Designing an antibody Fv against a DUF4258 domain-containing protein

The target is a DUF4258 domain-containing protein from Microbacteriaceae: MEIRPSARKHGISDADIRHAIRHPRVYREVERDGDPQILIIGPAHDGRFLEIVIVPADGPTRVIHADNLRPKWYDLI

The starting Fv, numbered sequentially along its heavy (H:) and light (L:) chains, is: VH: DVKLVESGGGLVKLGGSLKLSCAASGFTLSSYLMSWVRQTPEKRLELVAVIFPVEGIIYYPDTVKGRFTISRDNAQNTLYLQMSSLKSEDTALYYCARARSGVSIVPAYWGQGTTLTVSS VL: DVVMTQTPLSLPVSLGDQASISCRSSQSLLSRRSNTPLHWYLQKPGQSPKLLIYKVSNRESGVPDRFSGSGSGTDFTLKISRVEAEDLGVYFCSQDRLVDQTFGGGTKLEIK

Modelled complex:
Amino acid sequence: MEIRPSARKHGISDADIRHAIRHPRVYREVERDGDPQILIIGPAHDGRFLEIVIVPADGPTRVIHADNLRPKWYDLI
Amino acid sequence: DVKLVESGGGLVKLGGSLKLSCAASGFTLSSYLMSWVRQTPEKRLELVAVIFPVEGIIYYPDTVKGRFTISRDNAQNTLYLQMSSLKSEDTALYYCARARSGVSIVPAYWGQGTTLTVSS
Amino acid sequence: DVVMTQTPLSLPVSLGDQASISCRSSQSLLSRRSNTPLHWYLQKPGQSPKLLIYKVSNRESGVPDRFSGSGSGTDFTLKISRVEAEDLGVYFCSQDRLVDQTFGGGTKLEIK
């Protein structure tokens, strides 16, 4: 799994990104501009929930977004 | 054509072990969420294990955690379920399933299943 | 765990009847920002389950338009407008709100 520069722009470490991906609470299709993507919600090492987007949706290989979980996703957990 | 063929089922004594196999064809197994789902004698469907297309991500329900191990061999395009410490409630028809798409955990393609019977 | 409850357990019909099958979840599946993860399967005698409807109301490829799904929150319905012999079998609902997928207990659609 490749972590793209765009996934680092909110200061989430690669280690916390990989930890959250390995312990998914939510794994779900979302759509952006007609393109399906995968949303993962999982914990950082300290237990904070992260939102992580991986692409492509069919055979995902890249992390393109990682941030602290934003309120717009709270109803998924 | 997507095809899944389970094998390795049989009769096993309480506390025993057995490894199931699922040969996949028509798609690259590592690109999709793959699962084992079992159907009990009462015809109830139960998730047993999930392996995600992202390397190292695996989920087990509490009923089998620590006793069952899902794995795959990407070179042989084969999914496995190693079962140990078998209990009578593990008696079931075991299906291998592939998700509808890479974004979904919804099992859409199912094999014909292989039967495990756990006897006292 | 999200418990899925189906009613009725058995639904006897005549060919050509409308059939309606209910599925209720123990927790809301409603989400404002993503699709509701409620799906329907048909298992014909001697066969493995086959996906019919995904995300409440989307028919899988090859599923006739006489099948429709609806519902929100905790209450979901599968309707068959004109039952044909090929529709007979056991219908299951399932959810995957989190990573722990669970299934309903099934509804057997059978001839009177």

Every structure and binding outcome here is a computed prediction, with no experimental measurement behind it.

1. Here's the takeaway for H:Ile57→Leu: predicted binding holds about steady. The starting design has no reliably modelled position on the target, so there are no old contacts to compare. In the variant, this CDR-H2 leucine rests against the target's Ile21, Pro24, Tyr27 and Ile40. That greasy patch suits an aliphatic side chain, but trading one isomer for another makes little difference here. The starting design remains the parent, the best design so far and the one on which the next variant is built.

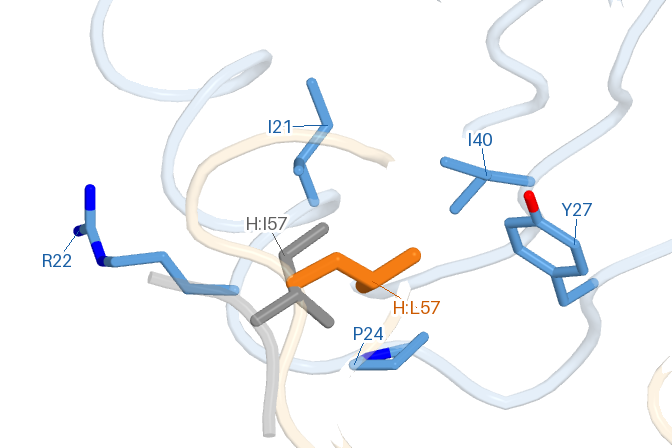
H:Ile57→Leu beside the target's Ile21, Pro24, Tyr27 and Ile40, with the old side chain in gray, the new one in orange and target residues in blue. The close-ups each come from a single predicted structure, whose polar contacts are dashed; a bond that most other predictions lack is treated as absent in the text.

2. H:Val54→Thr leaves the Fv an about equally good binder in the prediction. Threonine keeps valine's branched shape while replacing a methyl with a hydroxyl. From CDR-H2 it touches the target's Met1 and Ile54 and forms a hydrogen bond with Tyr27. The bond brings no evident advantage over the unsettled parent, and the substitution is not kept.

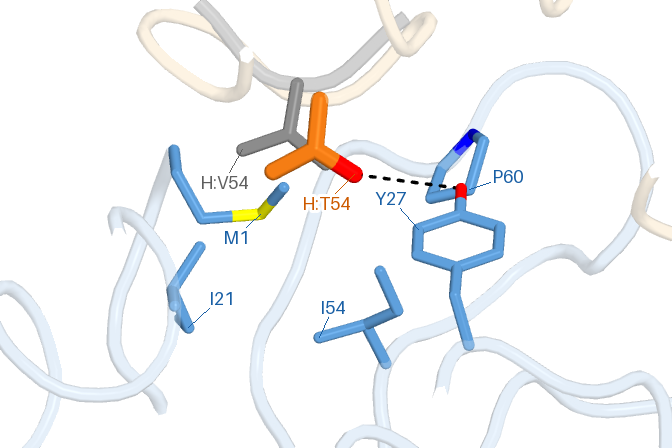
H:Val54→Thr with the target's Met1, Tyr27 and Ile54.

3. With H:Ile105→Arg in place, the binder is predicted to outperform the parent by a wide margin. Where the parent has no dependable pose, this variant lays its CDR-H3 arginine against the target's Tyr27 and hydrogen-bonds to that residue's backbone. Arginine can cover an aromatic ring while donating hydrogen bonds from its tip, something isoleucine cannot do. That pairing plausibly helps anchor the Fv on the target's strand. This variant becomes the parent.

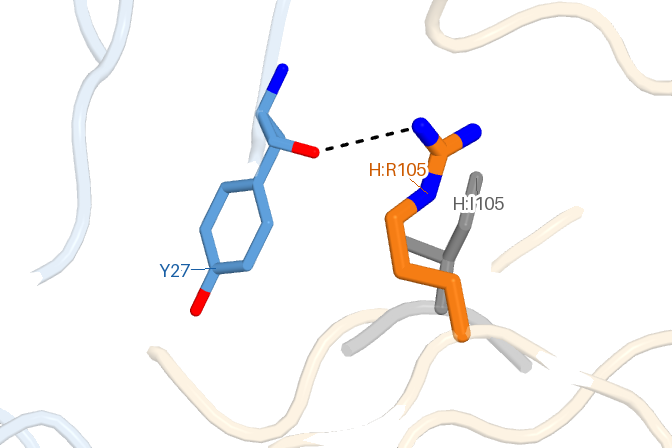
H:Ile105→Arg next to the target's Tyr27.

4. Were this new parent to take on H:Ile57→Leu, the result would be a predicted loss of binding. The isoleucine sits against the target's Ile21, Pro24 and Tyr27, and leucine keeps these while adding Ile40. Elsewhere, H:Val54 picks up Met1 and Ile54, and L:Arg33 replaces L:Arg32 against Lys72. The contacts do not explain the decline. A substitution that was neutral in the starting design carries a cost in this background, so isoleucine stays.

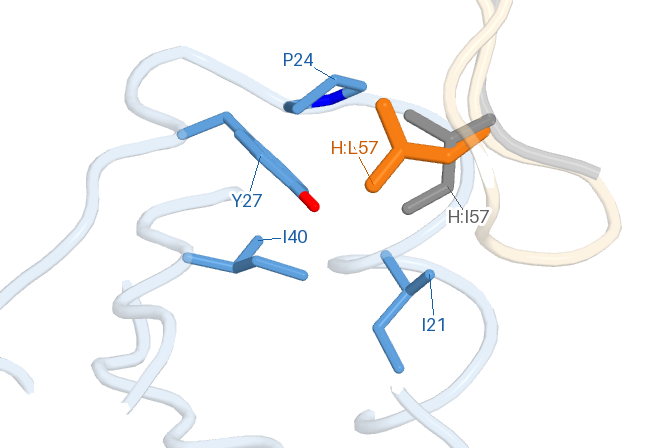
H:Ile57→Leu among the target's Ile21, Pro24, Tyr27 and Ile40.

5. Think of L:Ser34→Glu as a downgrade to predicted binding. The CDR-L1 serine only grazes the target's Arg28 and Glu29, whereas glutamate lies against Arg28 and forms a salt bridge with it. That sounds attractive, but H:Arg105 now also sits near Arg28, bringing positive charges together. This repulsion, along with the cost of stripping water from a carboxylate, may outweigh the new bridge. The parent is unchanged.

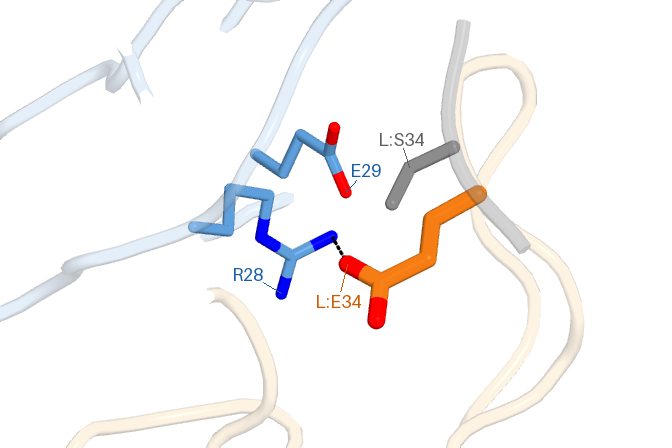
L:Ser34→Glu with the target's Arg28 and Glu29.

6. Introduce L:Arg33→Tyr and what you get is an improvement in predicted binding. The old CDR-L1 arginine hydrogen-bonds to the backbone of the target's Glu31 and touches Trp73, but it also holds a positive charge close to Lys72. Tyrosine gives up the hydrogen bond and settles against both Lys72 and Trp73. A neutral ring probably suits the lysine's hydrocarbon stem and the neighbouring indole, with no repulsion to pay for. L:Arg32 loses touch with Lys72 and L:Arg97 with Leu76, yet the variant comes out ahead and is carried forward.

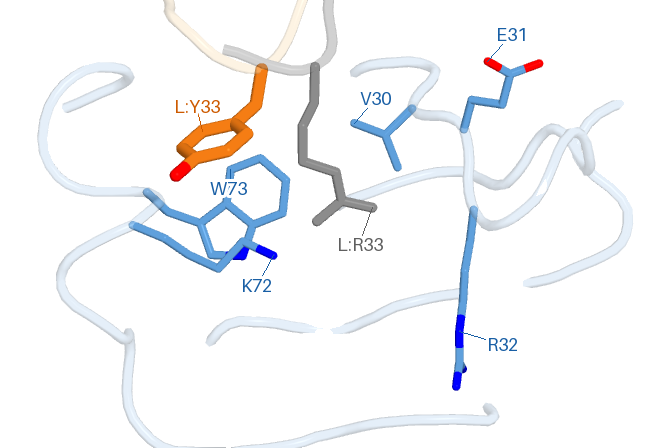
L:Arg33→Tyr near the target's Glu31, Lys72 and Trp73.

7. Here's the takeaway for L:Tyr33→Lys: modelled binding deteriorates. The tyrosine's contacts with the target's Lys72 and Trp73 vanish, and lysine finds no lasting partner. L:Arg32 gains a hydrogen bond to the Lys72 backbone, while L:Ser34 loses one to Arg28. Both arginine and lysine now trail tyrosine at this position, which suggests that this spot prefers a ring to a flexible positive side chain. Tyrosine is retained.

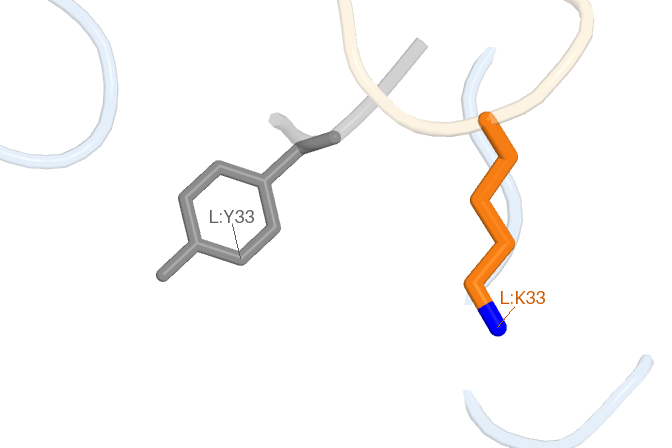
L:Tyr33→Lys, with the old binder laid onto the new pose and no target residue close enough to be drawn.

8. H:Gly56→Leu leaves the Fv a much weaker binder by prediction. The CDR-H2 glycine just brushes the target's Arg22, and with leucine the complex can no longer be placed with any certainty. There are thus no trustworthy new contacts to read. Glycine may allow a close approach, or a loop conformation, that a bulky side chain rules out. A residue that hardly touches the target can still matter, and the parent keeps this one.

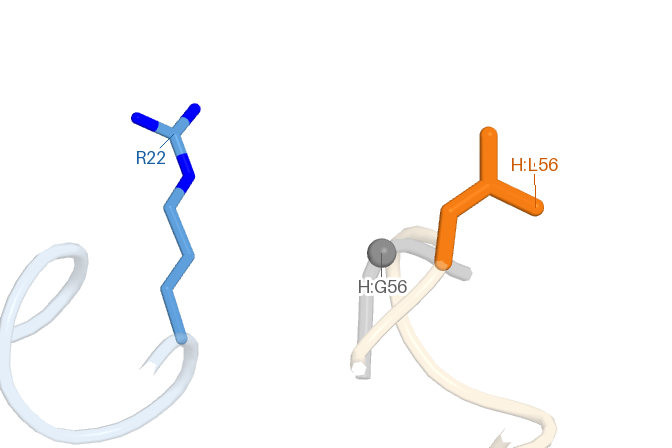
H:Gly56→Leu beside the target's Arg22.

9. With L:Ser34→Leu in place, the binder outperforms the parent in predicted binding. In this parent, serine hydrogen-bonds to the target's Arg28. Leucine trades that bond for nonpolar contact with Arg28, Trp73 and Leu76, spanning the gap between the target's strand and its helix. Despite the arginine's charge, the site seems to behave as a hydrophobic hollow, which would also fit glutamate's poor showing. The variant takes over as parent.

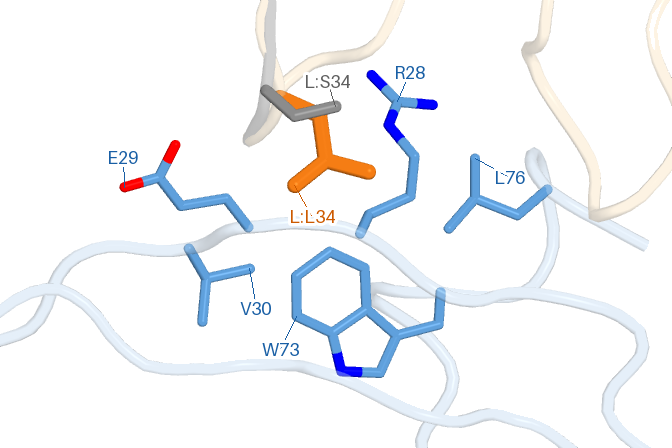
L:Ser34→Leu among the target's Arg28, Trp73 and Leu76.

10. Were the binder to take on L:Leu34→Gln, the result would be a large loss of predicted binding. Glutamine touches and hydrogen-bonds to the target's Arg28 but abandons Trp73 and Leu76. The disturbance spreads: L:Asn35 and L:Pro37 lose their hold on Arg28, although the L:Asp96 backbone gains a bond to it. H:Arg105 loses its bond to the Tyr27 backbone and ends up near Arg28's like charge. Leucine probably both fills the hollow and keeps Arg28 positioned for its other partners, and it stays.

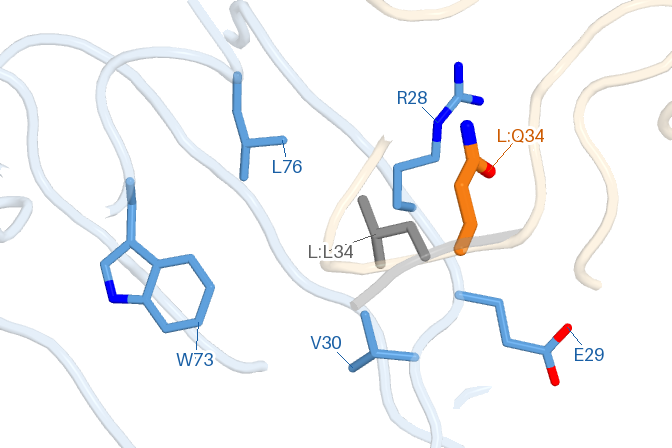
L:Leu34→Gln with the target's Arg28, Trp73 and Leu76.

11. Think of H:Val54→Met as a step down in computed binding. Valine nestles against the target's Met1, Tyr27 and Pro60. The longer methionine keeps Met1 and Pro60 and reaches Ile54, but lets go of Tyr27. In the light chain, L:Leu98 gains Leu76 while L:Arg97 loses its bond to that residue's backbone. Since threonine also reached Tyr27 and was tolerated in the starting design, a compact, branched side chain may fit best here. Valine remains.

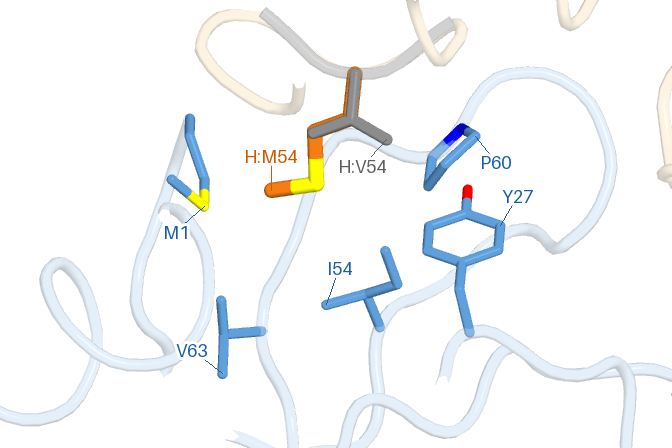
H:Val54→Met amid the target's Met1, Tyr27, Ile54 and Pro60.

12. Introduce H:Ile57→Val and what you get is no real shift in predicted binding. Isoleucine touches the target's Ile21 and Pro24 in this parent, and valine covers both plus Tyr27. H:Pro53 and H:Val54 gain contact with Pro60 and Ile54 respectively, while L:Arg97 loses its Leu76 backbone bond and L:Leu98 slips off Arg25. Valine shares isoleucine's branching next to the backbone, which may be why it is tolerated where leucine was not always. With nothing gained overall, the parent stands.

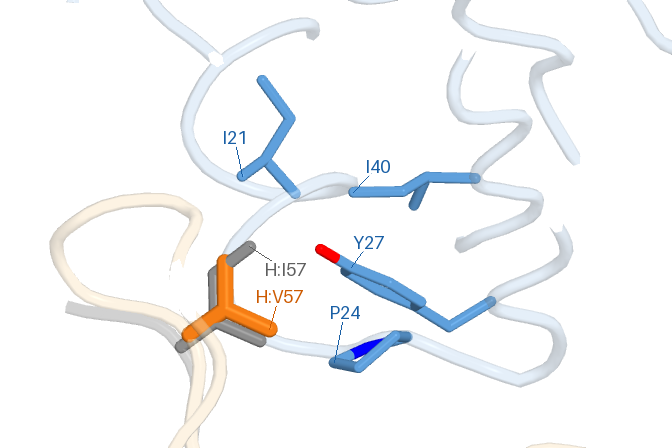
H:Ile57→Val near the target's Ile21, Pro24 and Tyr27.

13. Here's the takeaway for H:Gly102→Thr, H:Val103→Thr and L:Arg97→Lys together: predicted binding improves. In CDR-H3, the glycine only skims the target's Ala57 and Asp58, whereas H:Thr102 hydrogen-bonds to Asp58. H:Thr103 keeps valine's contact with Ala57 and Asp58 and turns a simple touch on Glu29 into a hydrogen bond. Small hydroxyl donors are a natural match for these carboxylates. In CDR-L3, lysine gives up the old residue's backbone-mediated bonds with Arg28 and Leu76, keeps the bond to the Asp75 backbone, and lies along Leu76 and Ile77. Elsewhere, the L:Arg32 backbone bonds to Asp75, L:Leu34 reaches Val30 and L:Val99 meets Val26. No single substitution can be credited, and all three pass into the new parent.

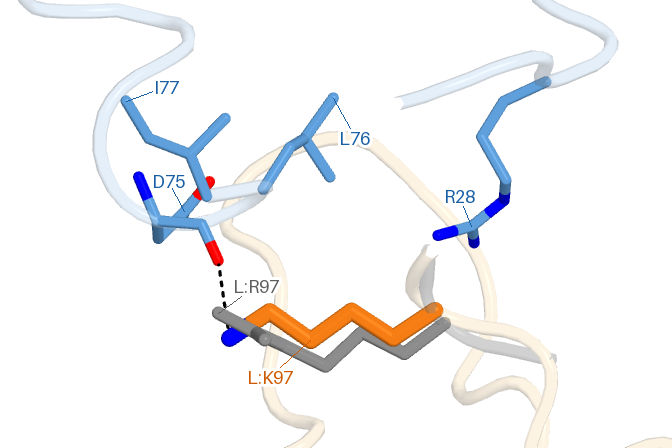
L:Arg97→Lys with the target's Arg28, Asp75, Leu76 and Ile77.

14. L:Ser31→Trp leaves the Fv a weaker binder in the model. The CDR-L1 serine is only at the fringe of the target's Asp75 and Leu76, and tryptophan makes fuller contact, with Arg28 and Leu76. Its neighbours fare worse: L:Arg32 loses its backbone bond to Asp75, L:Tyr33 loses Lys72 and L:Leu34 loses Trp73. The large ring appears to nudge a well-seated loop away from the helix. Serine is kept.

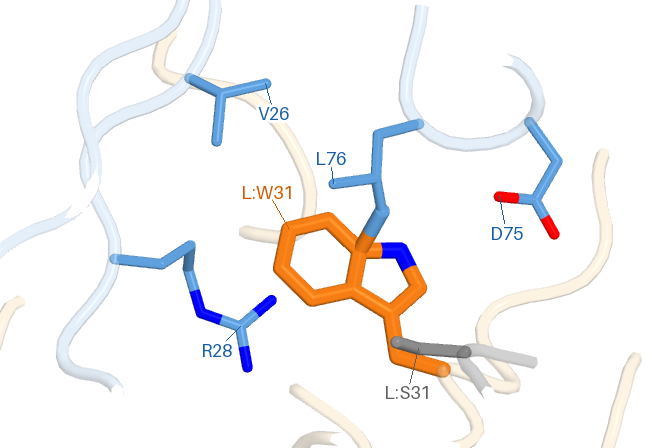
L:Ser31→Trp beside the target's Arg28, Asp75 and Leu76.

15. With L:Leu34→Asn in place, the binder is expected to underperform the parent. Leucine touches the target's Arg28, Val30, Trp73 and Leu76, while asparagine, similar in size but polar, holds none of them consistently. L:Arg32 shifts from Asp75 to Lys72, L:Tyr33 loses Lys72, and L:Pro37 comes off Arg28. Size alone seems insufficient for this hollow, which apparently needs a nonpolar occupant. The parent keeps its leucine.

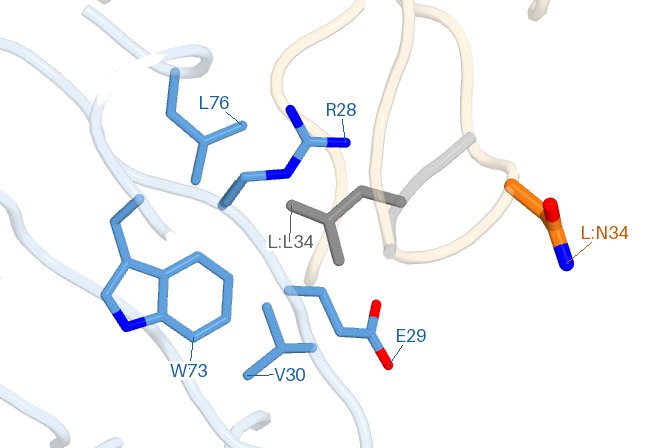
L:Leu34→Asn with the target's Arg28, Val30, Trp73 and Leu76.

16. Were the binder to take on H:Thr103→Val, L:Ser31→Thr and L:Leu34→Arg, the result would be a loss of predicted binding. H:Val103 still touches the target's Glu29, Ala57 and Asp58 but cannot hydrogen-bond to Glu29. L:Thr31 meets Arg28, where serine only skirted Asp75 and Leu76. L:Arg34 makes no persistent contact, leaving the hollow empty, and L:Tyr33 moves from Lys72 and Trp73 to Val30. Removing the leucine fits the earlier setbacks at that position, though this variant cannot apportion the blame. None of the three is adopted.

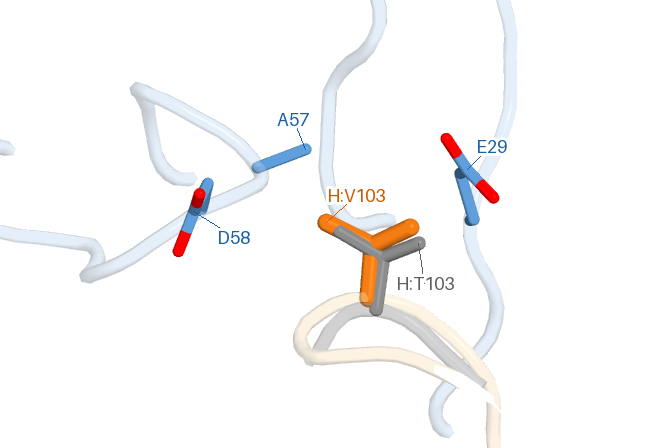
H:Thr103→Val near the target's Glu29, Ala57 and Asp58.

17. Think of H:Thr102→Ala, H:Thr103→Asp and L:Asn35→Leu together as a major downgrade to predicted binding. H:Ala102 touches the target's Asp58 but lacks the hydroxyl that bonded to it. H:Asp103 stays against Glu29 and Ala57, loses Asp58, and replaces the hydrogen bond to Glu29 with a close approach of negative charges. In CDR-L1, L:Leu35 preserves asparagine's bond to Arg28, which is made through the backbone. Lost donors and repulsion at the acidic patch are the likeliest causes, but the substitutions are not tested separately. The parent stays as it is.

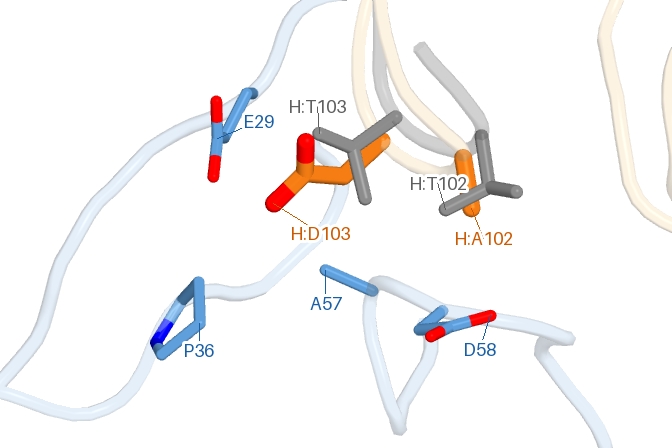
H:Thr102→Ala and H:Thr103→Asp facing the target's Glu29, Ala57 and Asp58.

The best design overall is variant 13, which carries H:Gly102→Thr, H:Val103→Thr, H:Ile105→Arg, L:Arg33→Tyr, L:Ser34→Leu and L:Arg97→Lys. It is predicted to bind far better than the starting design, with a confidently modelled interface.

Its sequence is: VH: DVKLVESGGGLVKLGGSLKLSCAASGFTLSSYLMSWVRQTPEKRLELVAVIFPVEGIIYYPDTVKGRFTISRDNAQNTLYLQMSSLKSEDTALYYCARARSTTSRVPAYWGQGTTLTVSS VL: DVVMTQTPLSLPVSLGDQASISCRSSQSLLSRYLNTPLHWYLQKPGQSPKLLIYKVSNRESGVPDRFSGSGSGTDFTLKISRVEAEDLGVYFCSQDKLVDQTFGGGTKLEIK

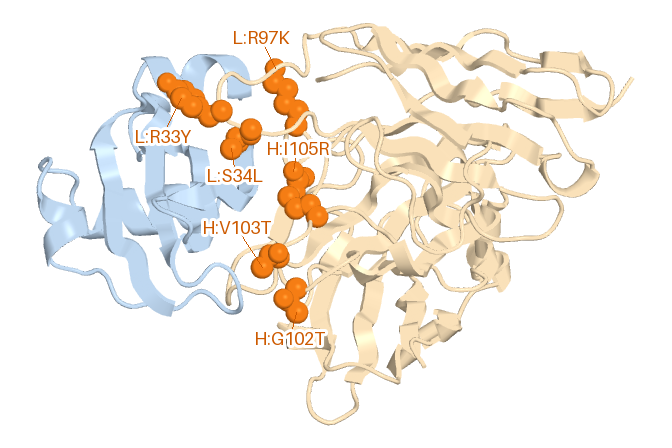
The whole final complex, with the target in pale blue, the binder in pale orange and the side chains that differ from the start as orange spheres.

So what does this target want? The predictions favor a binder that grips the strand around Tyr27 and Arg28 and covers the nonpolar surfaces on either side. On the heavy chain, that means arginine at H:105 against Tyr27, where the final model retains the side-chain contact though not the earlier backbone bond. H:Phe52 and a compact H:Val54 also meet Tyr27, and isoleucine or valine at H:57 covers Ile21 and Pro24. Glycine is preferred at H:56, whose backbone bonds to Arg22. Threonines at H:102 and H:103 suit Asp58 and Glu29, though they were only ever assessed alongside other substitutions.

On the light chain, the predictions favor leucine at L:34, in the hollow formed by Arg28, Val30, Trp73 and Leu76, and tyrosine at L:33, against Lys72 and Trp73. L:Asn35 and L:Pro37 hold Arg28, and the L:Arg32 backbone bonds to Asp75. L:Lys97 runs along Asp75 to Ile77, while L:Leu98 and L:Val99 line the stretch from Pro24 to Val26.

The predictions argue against polar or charged replacements for L:Leu34, even those that bond to Arg28, and against a positive charge at L:33. They also disfavor bulk at H:56 or L:31, methionine at H:54, leucine at H:57 and, less certainly, an acidic side chain facing Glu29. In these models, a new contact seldom pays when it unseats the ones around it.